Client: What is the target?

Consultant: It is an Acinetobacter protein, the ferredoxin subunit of a nitrite reductase or a ring-hydroxylating dioxygenase. The site combines an extended loop near its N-terminus with strands near its C-terminus.

Client: The target sequence is: MNQDTHENHEQTDLTRTQFEKPHFEAPDFDVPYFKVPLEKVPAIGERTFLQVDDRFLVLFNIQGQFYAIDDRCPHQGASLFGGKLDGCTIQCGAHGLRFDVATGFLVNSKSMKISTYAVHCVAQRLYILLDQESAHG

The starting 64-residue minibinder is: MMYIFEFKDFTLILIEDEGEFLAALYDKNGNLIGLARLSEEKFNKMLEFLKKHPEYAKYFTIEQ

The predicted pose of the binder on its target:
Amino acid sequence: MNQDTHENHEQTDLTRTQFEKPHFEAPDFDVPYFKVPLEKVPAIGERTFLQVDDRFLVLFNIQGQFYAIDDRCPHQGASLFGGKLDGCTIQCGAHGLRFDVATGFLVNSKSMKISTYAVHCVAQRLYILLDQESAHG
Amino acid sequence: MMYIFEFKDFTLILIEDEGEFLAALYDKNGNLIGLARLSEEKFNKMLEFLKKHPEYAKYFTIEQ
Repeated sequence: MNQDTHENHEQTDLTRTQFEKPHFEAPDFDVPYFKVPLEKVPAIGERTFLQVDDRFLVLFNIQGQFYAIDDRCPHQGASLFGGKLDGCTIQCGAHGLRFDVATGFLVNSKSMKISTYAVHCVAQRLYILLDQESAHG
Repeated sequence: MMYIFEFKDFTLILIEDEGEFLAALYDKNGNLIGLARLSEEKFNKMLEFLKKHPEYAKYFTIEQ
């Protein structure tokens, strides 16, 4: 599970020599990520439950766009995987709270937020970035 | 937008997507071995430098 993050450390030394010769600082390749297994990639309109170490995530495919969020609703920790999805809004089954899966915020409120994770397709594979920095609209 | 640069020992892909700027590092077998977030400024500096200096890396356009 953590094999990909360990590889980041070894490759920093390899790239530093080649980047710094062109007179710019080498990037810090330290973003933790999870490579989504092909069999776990949801089809359009579907979702997949993922366990990444001690994290529980839901990965959605909404009209060809992928979104990843924490599975646990901030309100009492109920699972969001089984919630009703309407557009980009996931409704928690326990108390009917609705969250925007793109921004993580409760609909019509910024008082409550679920964690979101950036999802990127690179070289035909999906990667979920685990540093919890994603664009919020 | 993906900008692909093939170095001697690795491939670097610079990625701009939805206001995020990333560098993805692949080994010669196509395995992802590193991922970095970049500021827009650093992303653009790297992109422009690498496009001007093909002696460091071959630049490829994405067909599709």

Consultant: The structures are computed, and every effect on binding is a prediction rather than a measurement.

Client: What does p.Asp17Gln do to the binder?

Consultant: It is computed to be neutral. On strand 2, Gln lies against target His120, which Asp only grazes, but the starting design remains the current lead.

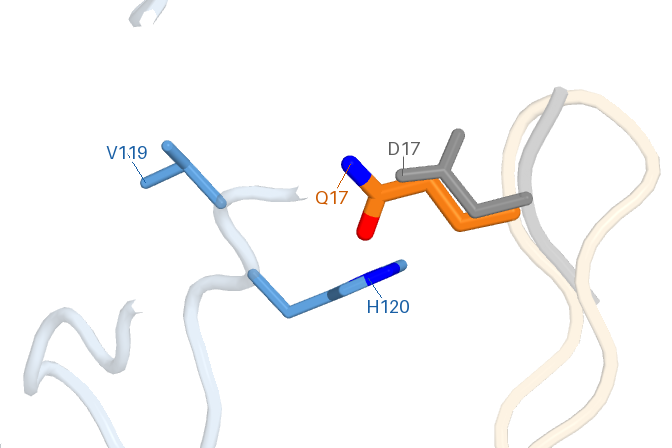
p.Asp17Gln near target Val119 and His120, with the old side chain gray, the new one orange and target residues blue. Here and below, any dashes link polar atoms that lie close in one sampled model; only those that persist from model to model count as bonds in the text.

Client: And p.Leu32Val?

Consultant: The prediction hardly moves. This loop residue keeps its backbone hydrogen bond to target Tyr33, while its side chain trades Tyr33 for Val122 and stays against Tyr127.

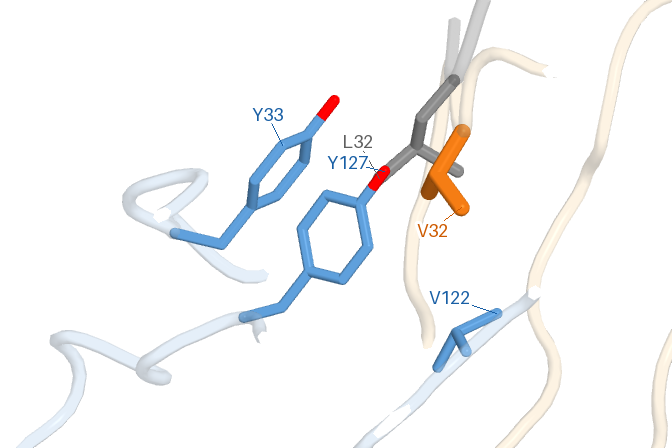
p.Leu32Val with target Tyr33, Val122 and Tyr127.

Client: What about p.Leu22Tyr + p.Tyr26Asn + p.Arg37Lys?

Consultant: That mutant is computed to be strongly unfavorable, with no reliable pose. Originally, Leu22 meets target His120 and Leu129, Tyr26 meets Val122, and Arg37 forms a salt bridge with Asp131. No one mutation can be singled out.

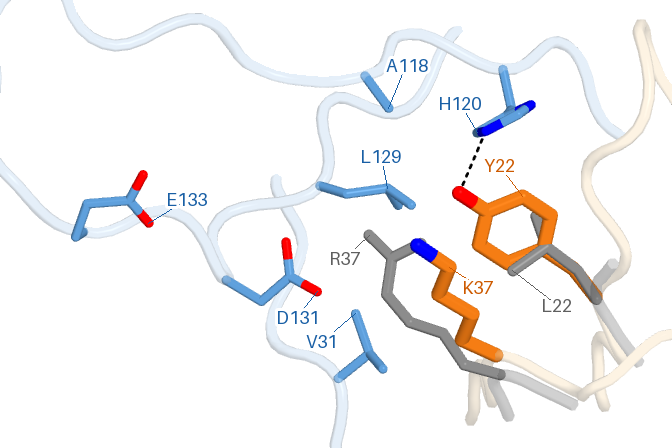
p.Arg37Lys and p.Leu22Tyr among target Val31, His120, Leu129 and Asp131.

Client: How does p.Ile13Leu + p.Leu35Lys + p.Lys42Phe fare?

Consultant: It too is computed to be very unfavorable, and its placement is uncertain. Leu35, on strand 4, normally sits among target Val31, Tyr33 and Leu129, where a charge would plausibly be costly. However, Phe42 also removes the amine from a residue that bonds to the target's Glu25 backbone, and Ile13, near Val122, changes as well.

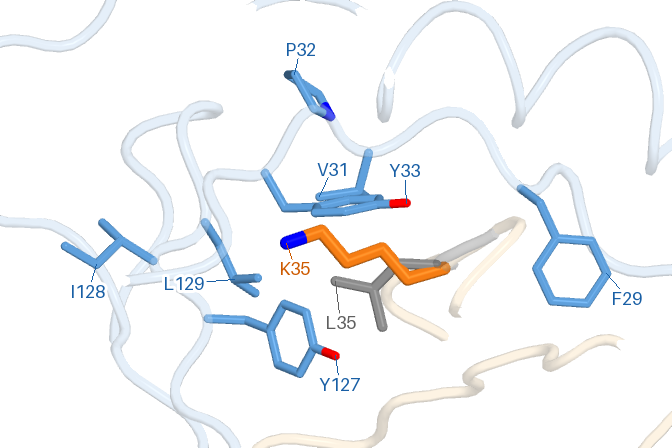
p.Leu35Lys laid onto the earlier pose, near target Val31, Tyr33 and Leu129.

Client: And p.Gly34Glu?

Consultant: A large unfavorable effect is computed, again without a dependable pose. Gly34 on strand 4 lies close to target Phe29 and Tyr33, so I infer that a long, charged side chain fits poorly there.

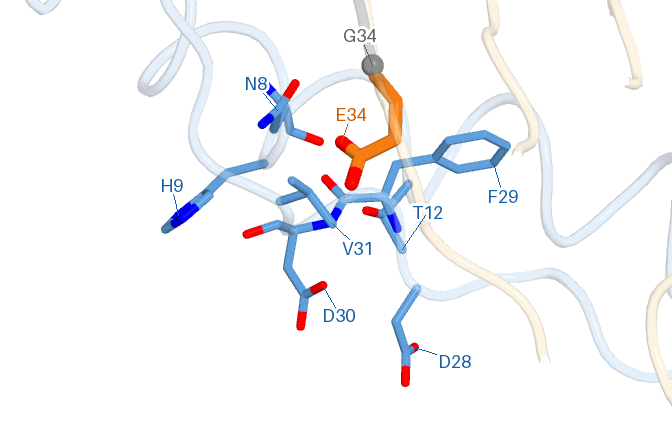
p.Gly34Glu laid onto the earlier pose, near target Asp28, Phe29, Asp30 and Val31.

Client: What happens with p.Tyr26Gln?

Consultant: It is computed to be favorable and becomes the current lead. On strand 3, Tyr rests on target Val122, whereas Gln only brushes Val122 and Ala123. The contacts do not explain the gain.

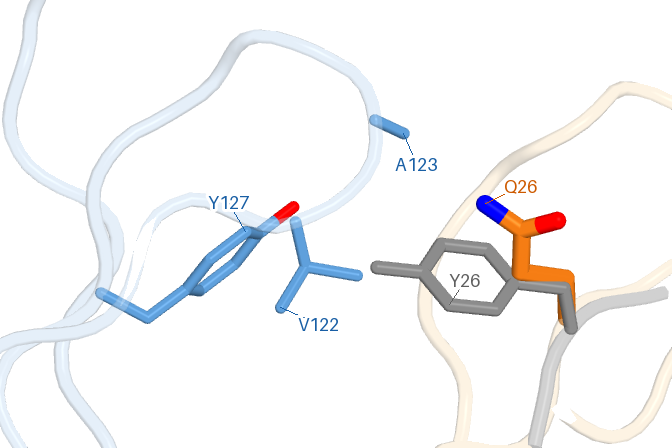
p.Tyr26Gln with target Val122, Ala123 and Tyr127.

Client: What if p.Arg37Lys is added alone?

Consultant: The computed effect is unfavorable. Lys keeps the salt bridge to target Asp131 and the contact with Val31, but fits less closely against Asp131, and binder Phe49 loses target Pro22. Arginine's broad guanidinium group may suit this strand 4 position better.

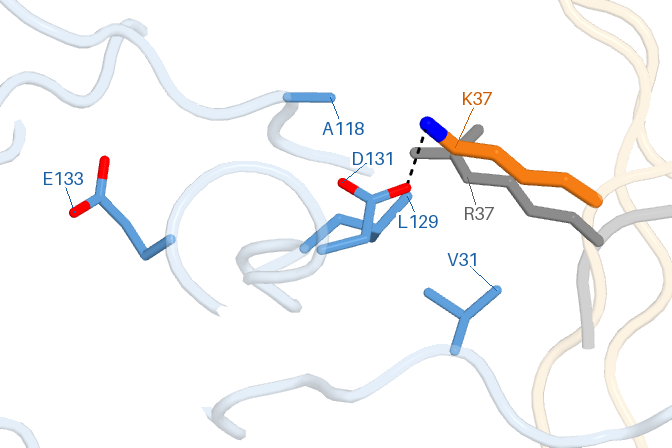
p.Arg37Lys with target Val31, Leu129, Asp131 and Glu133.

Client: And p.Glu18Asn + p.Glu20Arg + p.Leu32Val?

Consultant: Together they are computed to be neutral. Position 18 has no lasting contact either way. Arg20 lies along target Ala118 and His120, replacing Glu's hydrogen bond to His120. Val32 reaches target Val122 but gives up Tyr33, and binder Leu35 loses target Val31 and Leu129. Gains and losses may cancel.

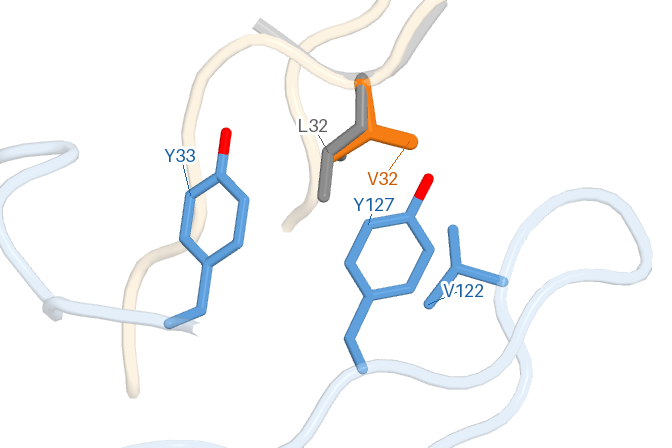
p.Leu32Val with target Tyr33, Val122 and Tyr127.

Client: What does p.Asp17Gln do in the current lead?

Consultant: No real change is predicted. Both side chains rest against target His120, and the lead keeps Asp.

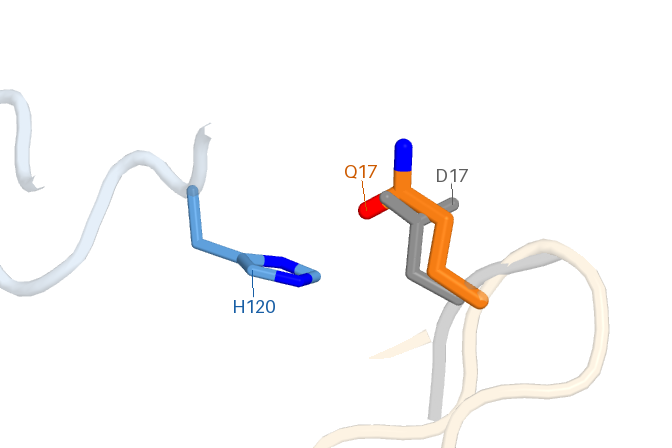
p.Asp17Gln beside target His120.

Client: And p.Met2Asp + p.Ile15Ser + p.Asp17Gln?

Consultant: This combination is computed to be favorable, so all three carry forward. Asp2, on strand 1, hydrogen-bonds to the backbone of target Ala123, which Met did not. Gln17 now bonds to the target's backbone at Val119 and Cys121, while Ser15, like Ile, makes only glancing contact. Binder Ile13 gains target Val122, and binder Glu20 loses its bond to His120. Polar groups seem to suit this strand's exposed backbone, though the credit cannot be divided.

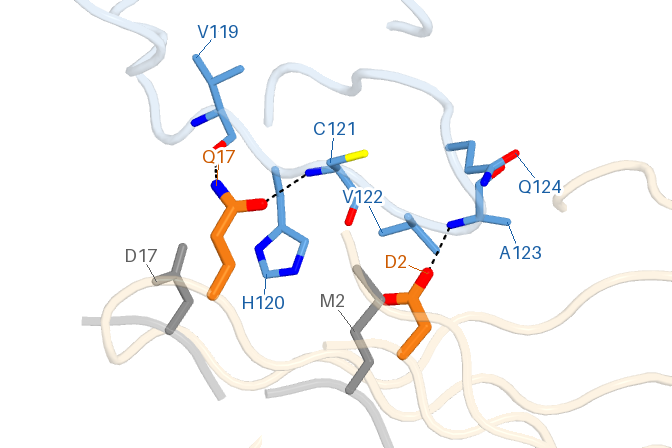
p.Asp17Gln and p.Met2Asp along target Val119 to Gln124.

Client: What about p.Phe7Ile + p.Leu25Val + p.Gly34Glu?

Consultant: It is computed to be highly unfavorable, and the binder shifts. Position 7 has no persistent contact, and Val25 and Glu34 both touch target Phe29. Binder Leu12, Leu35 and Met46 lose target Phe29, Leu129 and Phe24, respectively, despite new contacts elsewhere. Glu34 is a suspect, given its effect alone.

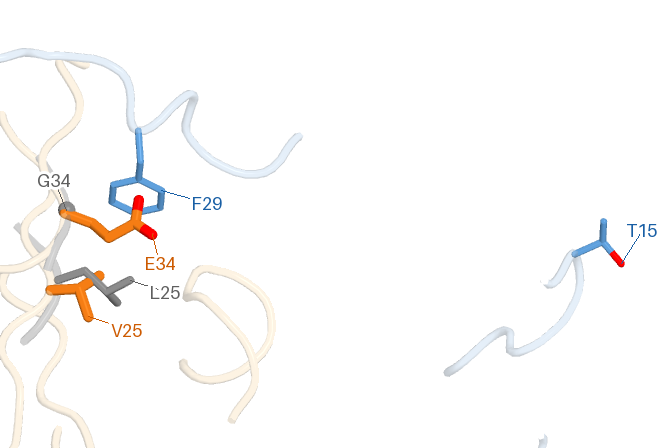
p.Leu25Val and p.Gly34Glu with target Thr15 and Phe29.

Client: And p.Ser15Gln?

Consultant: It comes out neutral in the computation, so Ser stays. Gln hydrogen-bonds to target His120 and the Cys121 backbone, and binder Glu20 regains its bond to His120. In exchange, binder Asp2, Ile13 and Gln17 lose their links to target Ala123, Val122 and Cys121.

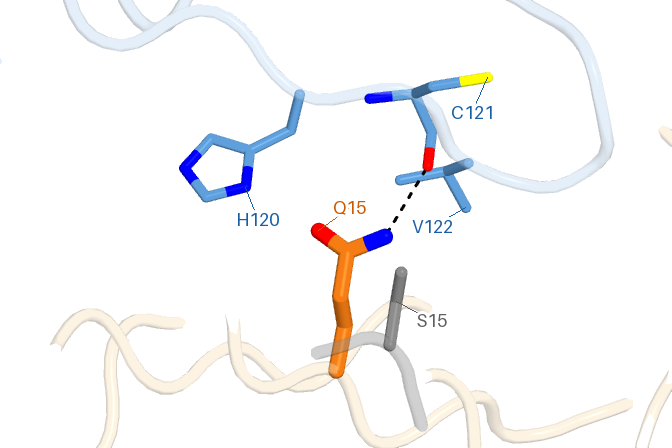
p.Ser15Gln with target His120, Cys121 and Val122.

Client: How about p.Phe7Ile + p.Leu25Thr + p.Gln64Met?

Consultant: The mutant is computed to be unfavorable, with an altered pose. Position 7 again has no stable contact. The smaller, more polar Thr25 scarcely reaches target Phe29, and Met64, at the binder's C-terminus, loses Gln's contact and hydrogen bond with target Cys121. Either loss could matter.

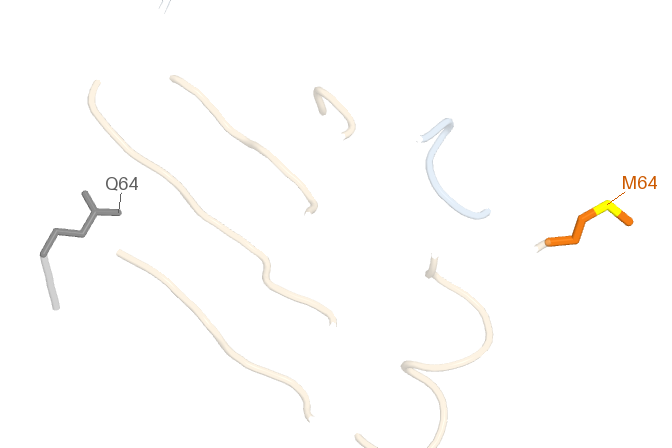
p.Gln64Met, with the old binder laid onto the new pose and no target residue close enough to draw.

Client: What does p.Glu20Arg do by itself?

Consultant: It is computed to be strongly favorable and joins the current lead. Glu on strand 3 simply rests against target His120. Arg extends along Ala118 and His120, hydrogen-bonds to His120 and forms a salt bridge with Glu133, so a long cation appears to suit this acidic corner. That bridge was absent from the earlier, neutral mutant containing Arg20, which may explain the difference.

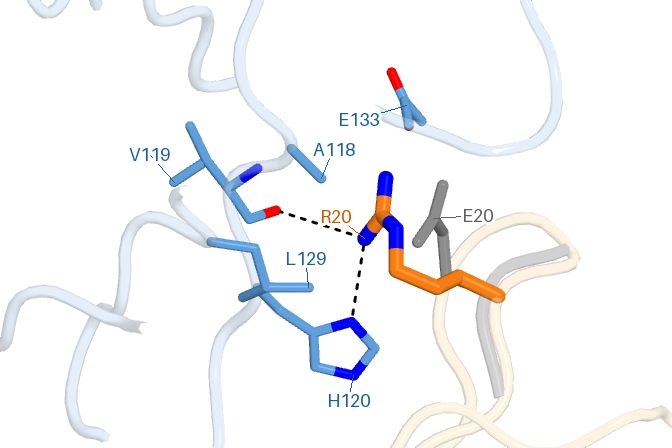
p.Glu20Arg with target Ala118, His120, Leu129 and Glu133.

Client: And p.Ser15Gln on that background?

Consultant: Here it is computed to be very unfavorable, and the pose moves. Ser15 already bonds to target His120. Gln adds a bond to the Cys121 backbone, but binder Asp2, Ile13 and Gln17 lose the same links as before. The longer side chain probably competes with its neighbors, this time without the compensation Glu20 may have offered.

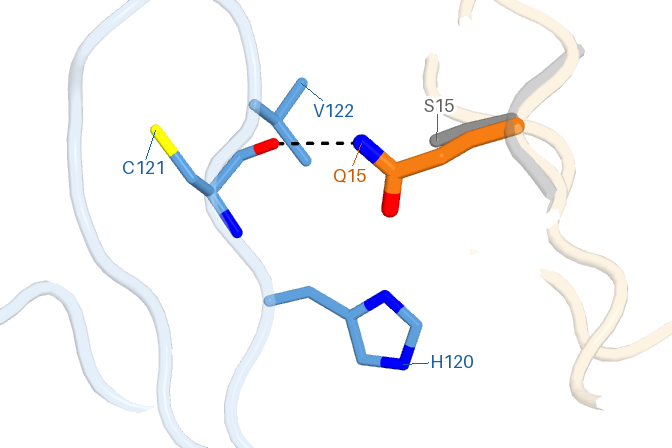
p.Ser15Gln with target His120, Cys121 and Val122, the old binder laid onto the new pose.

Client: What about p.Lys8Glu + p.Leu32Ile + p.Met46Thr?

Consultant: The computed result is about level, although the binder shifts. Position 8 makes no regular contact. Ile32 keeps the backbone bond to target Tyr33 and touches Ala123 and Tyr127. In the helix, Thr46 loses Met's contacts with target Phe24 and Pro27, and the contacts do not show why this is tolerated. The lead is unchanged.

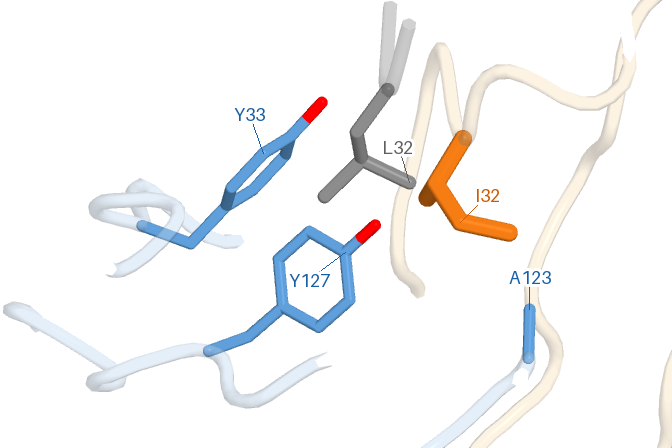
p.Leu32Ile with target Tyr33, Ala123 and Tyr127.

Client: And p.Phe49Trp?

Consultant: That is computed to be neutral too. The larger ring on the helix keeps target Phe24 and adds His23, while binder Ala36 and Gln64 lose target Pro27 and Cys121. Phe stays.

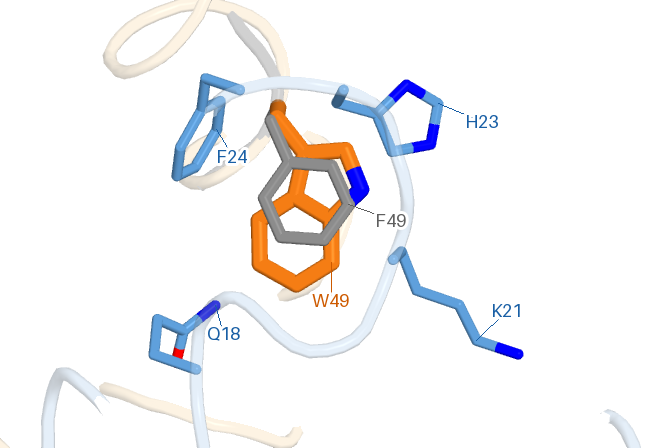
p.Phe49Trp near target His23 and Phe24, the old binder laid onto the new pose.

Client: What happens with p.Leu35Ser?

Consultant: It is computed to be markedly unfavorable. Leu pairs its backbone with target Asp30 and Val31 and nestles against Val31 and Tyr33. Ser retains only the Val31 backbone bond. The binder moves, and its Asp2, Ile13 and Gln17 lose links to the target's strand region, suggesting that Leu35 anchors the whole pose.

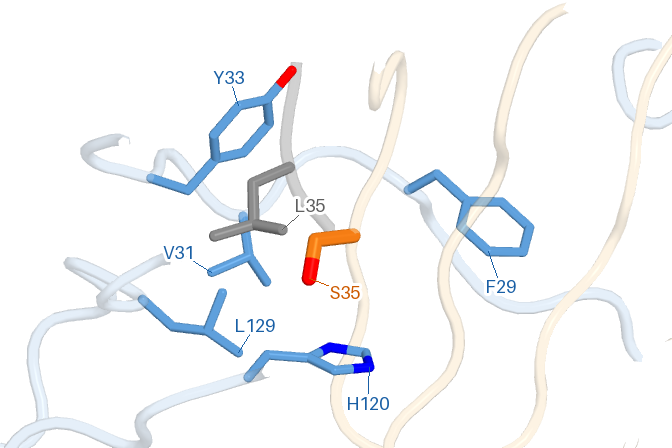
p.Leu35Ser with target Phe29, Val31, Tyr33, His120 and Leu129.

Client: Which design is best overall?

Consultant: The one carrying p.Met2Asp + p.Ile15Ser + p.Asp17Gln + p.Glu20Arg + p.Tyr26Gln. It is computed to be far more favorable than the start, with a confidently predicted interface. Its sequence is: MDYIFEFKDFTLILSEQEGRFLAALQDKNGNLIGLARLSEEKFNKMLEFLKKHPEYAKYFTIEQ

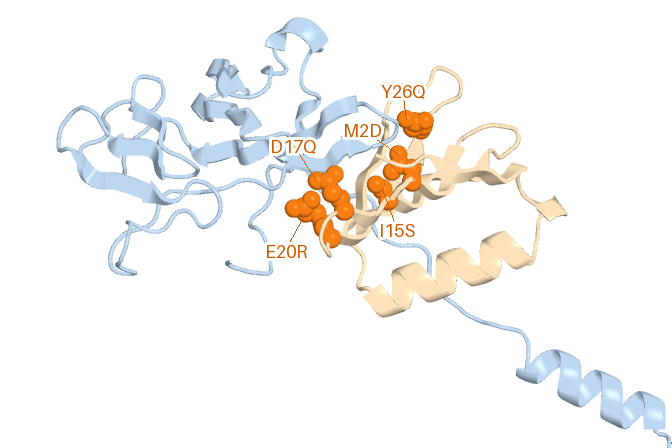
The final complex, with the target pale blue, the binder pale orange and side chains that differ from the start as orange spheres.

Client: So what does this target want from a binder?

Consultant: The predictions favor a hydrophobic surface against its loop: binder Leu35 at target Val31 and Tyr33, Gly34 close by, and Leu12 and Leu25 on target Phe29. Along target Val119 to Ala123, they favor the polar set of binder Asp2, a small Ser15 and Gln17, with Gln preferred over Tyr at position 26. Arginines at binder positions 20 and 37 suit target Glu133 and Asp131. Position 32 tolerates Leu, Val or Ile, and position 49 takes Phe or Trp. The predictions argue against Glu at 34, a small polar residue at 35, Lys at 37, and Gln at 15 once Arg20 is present.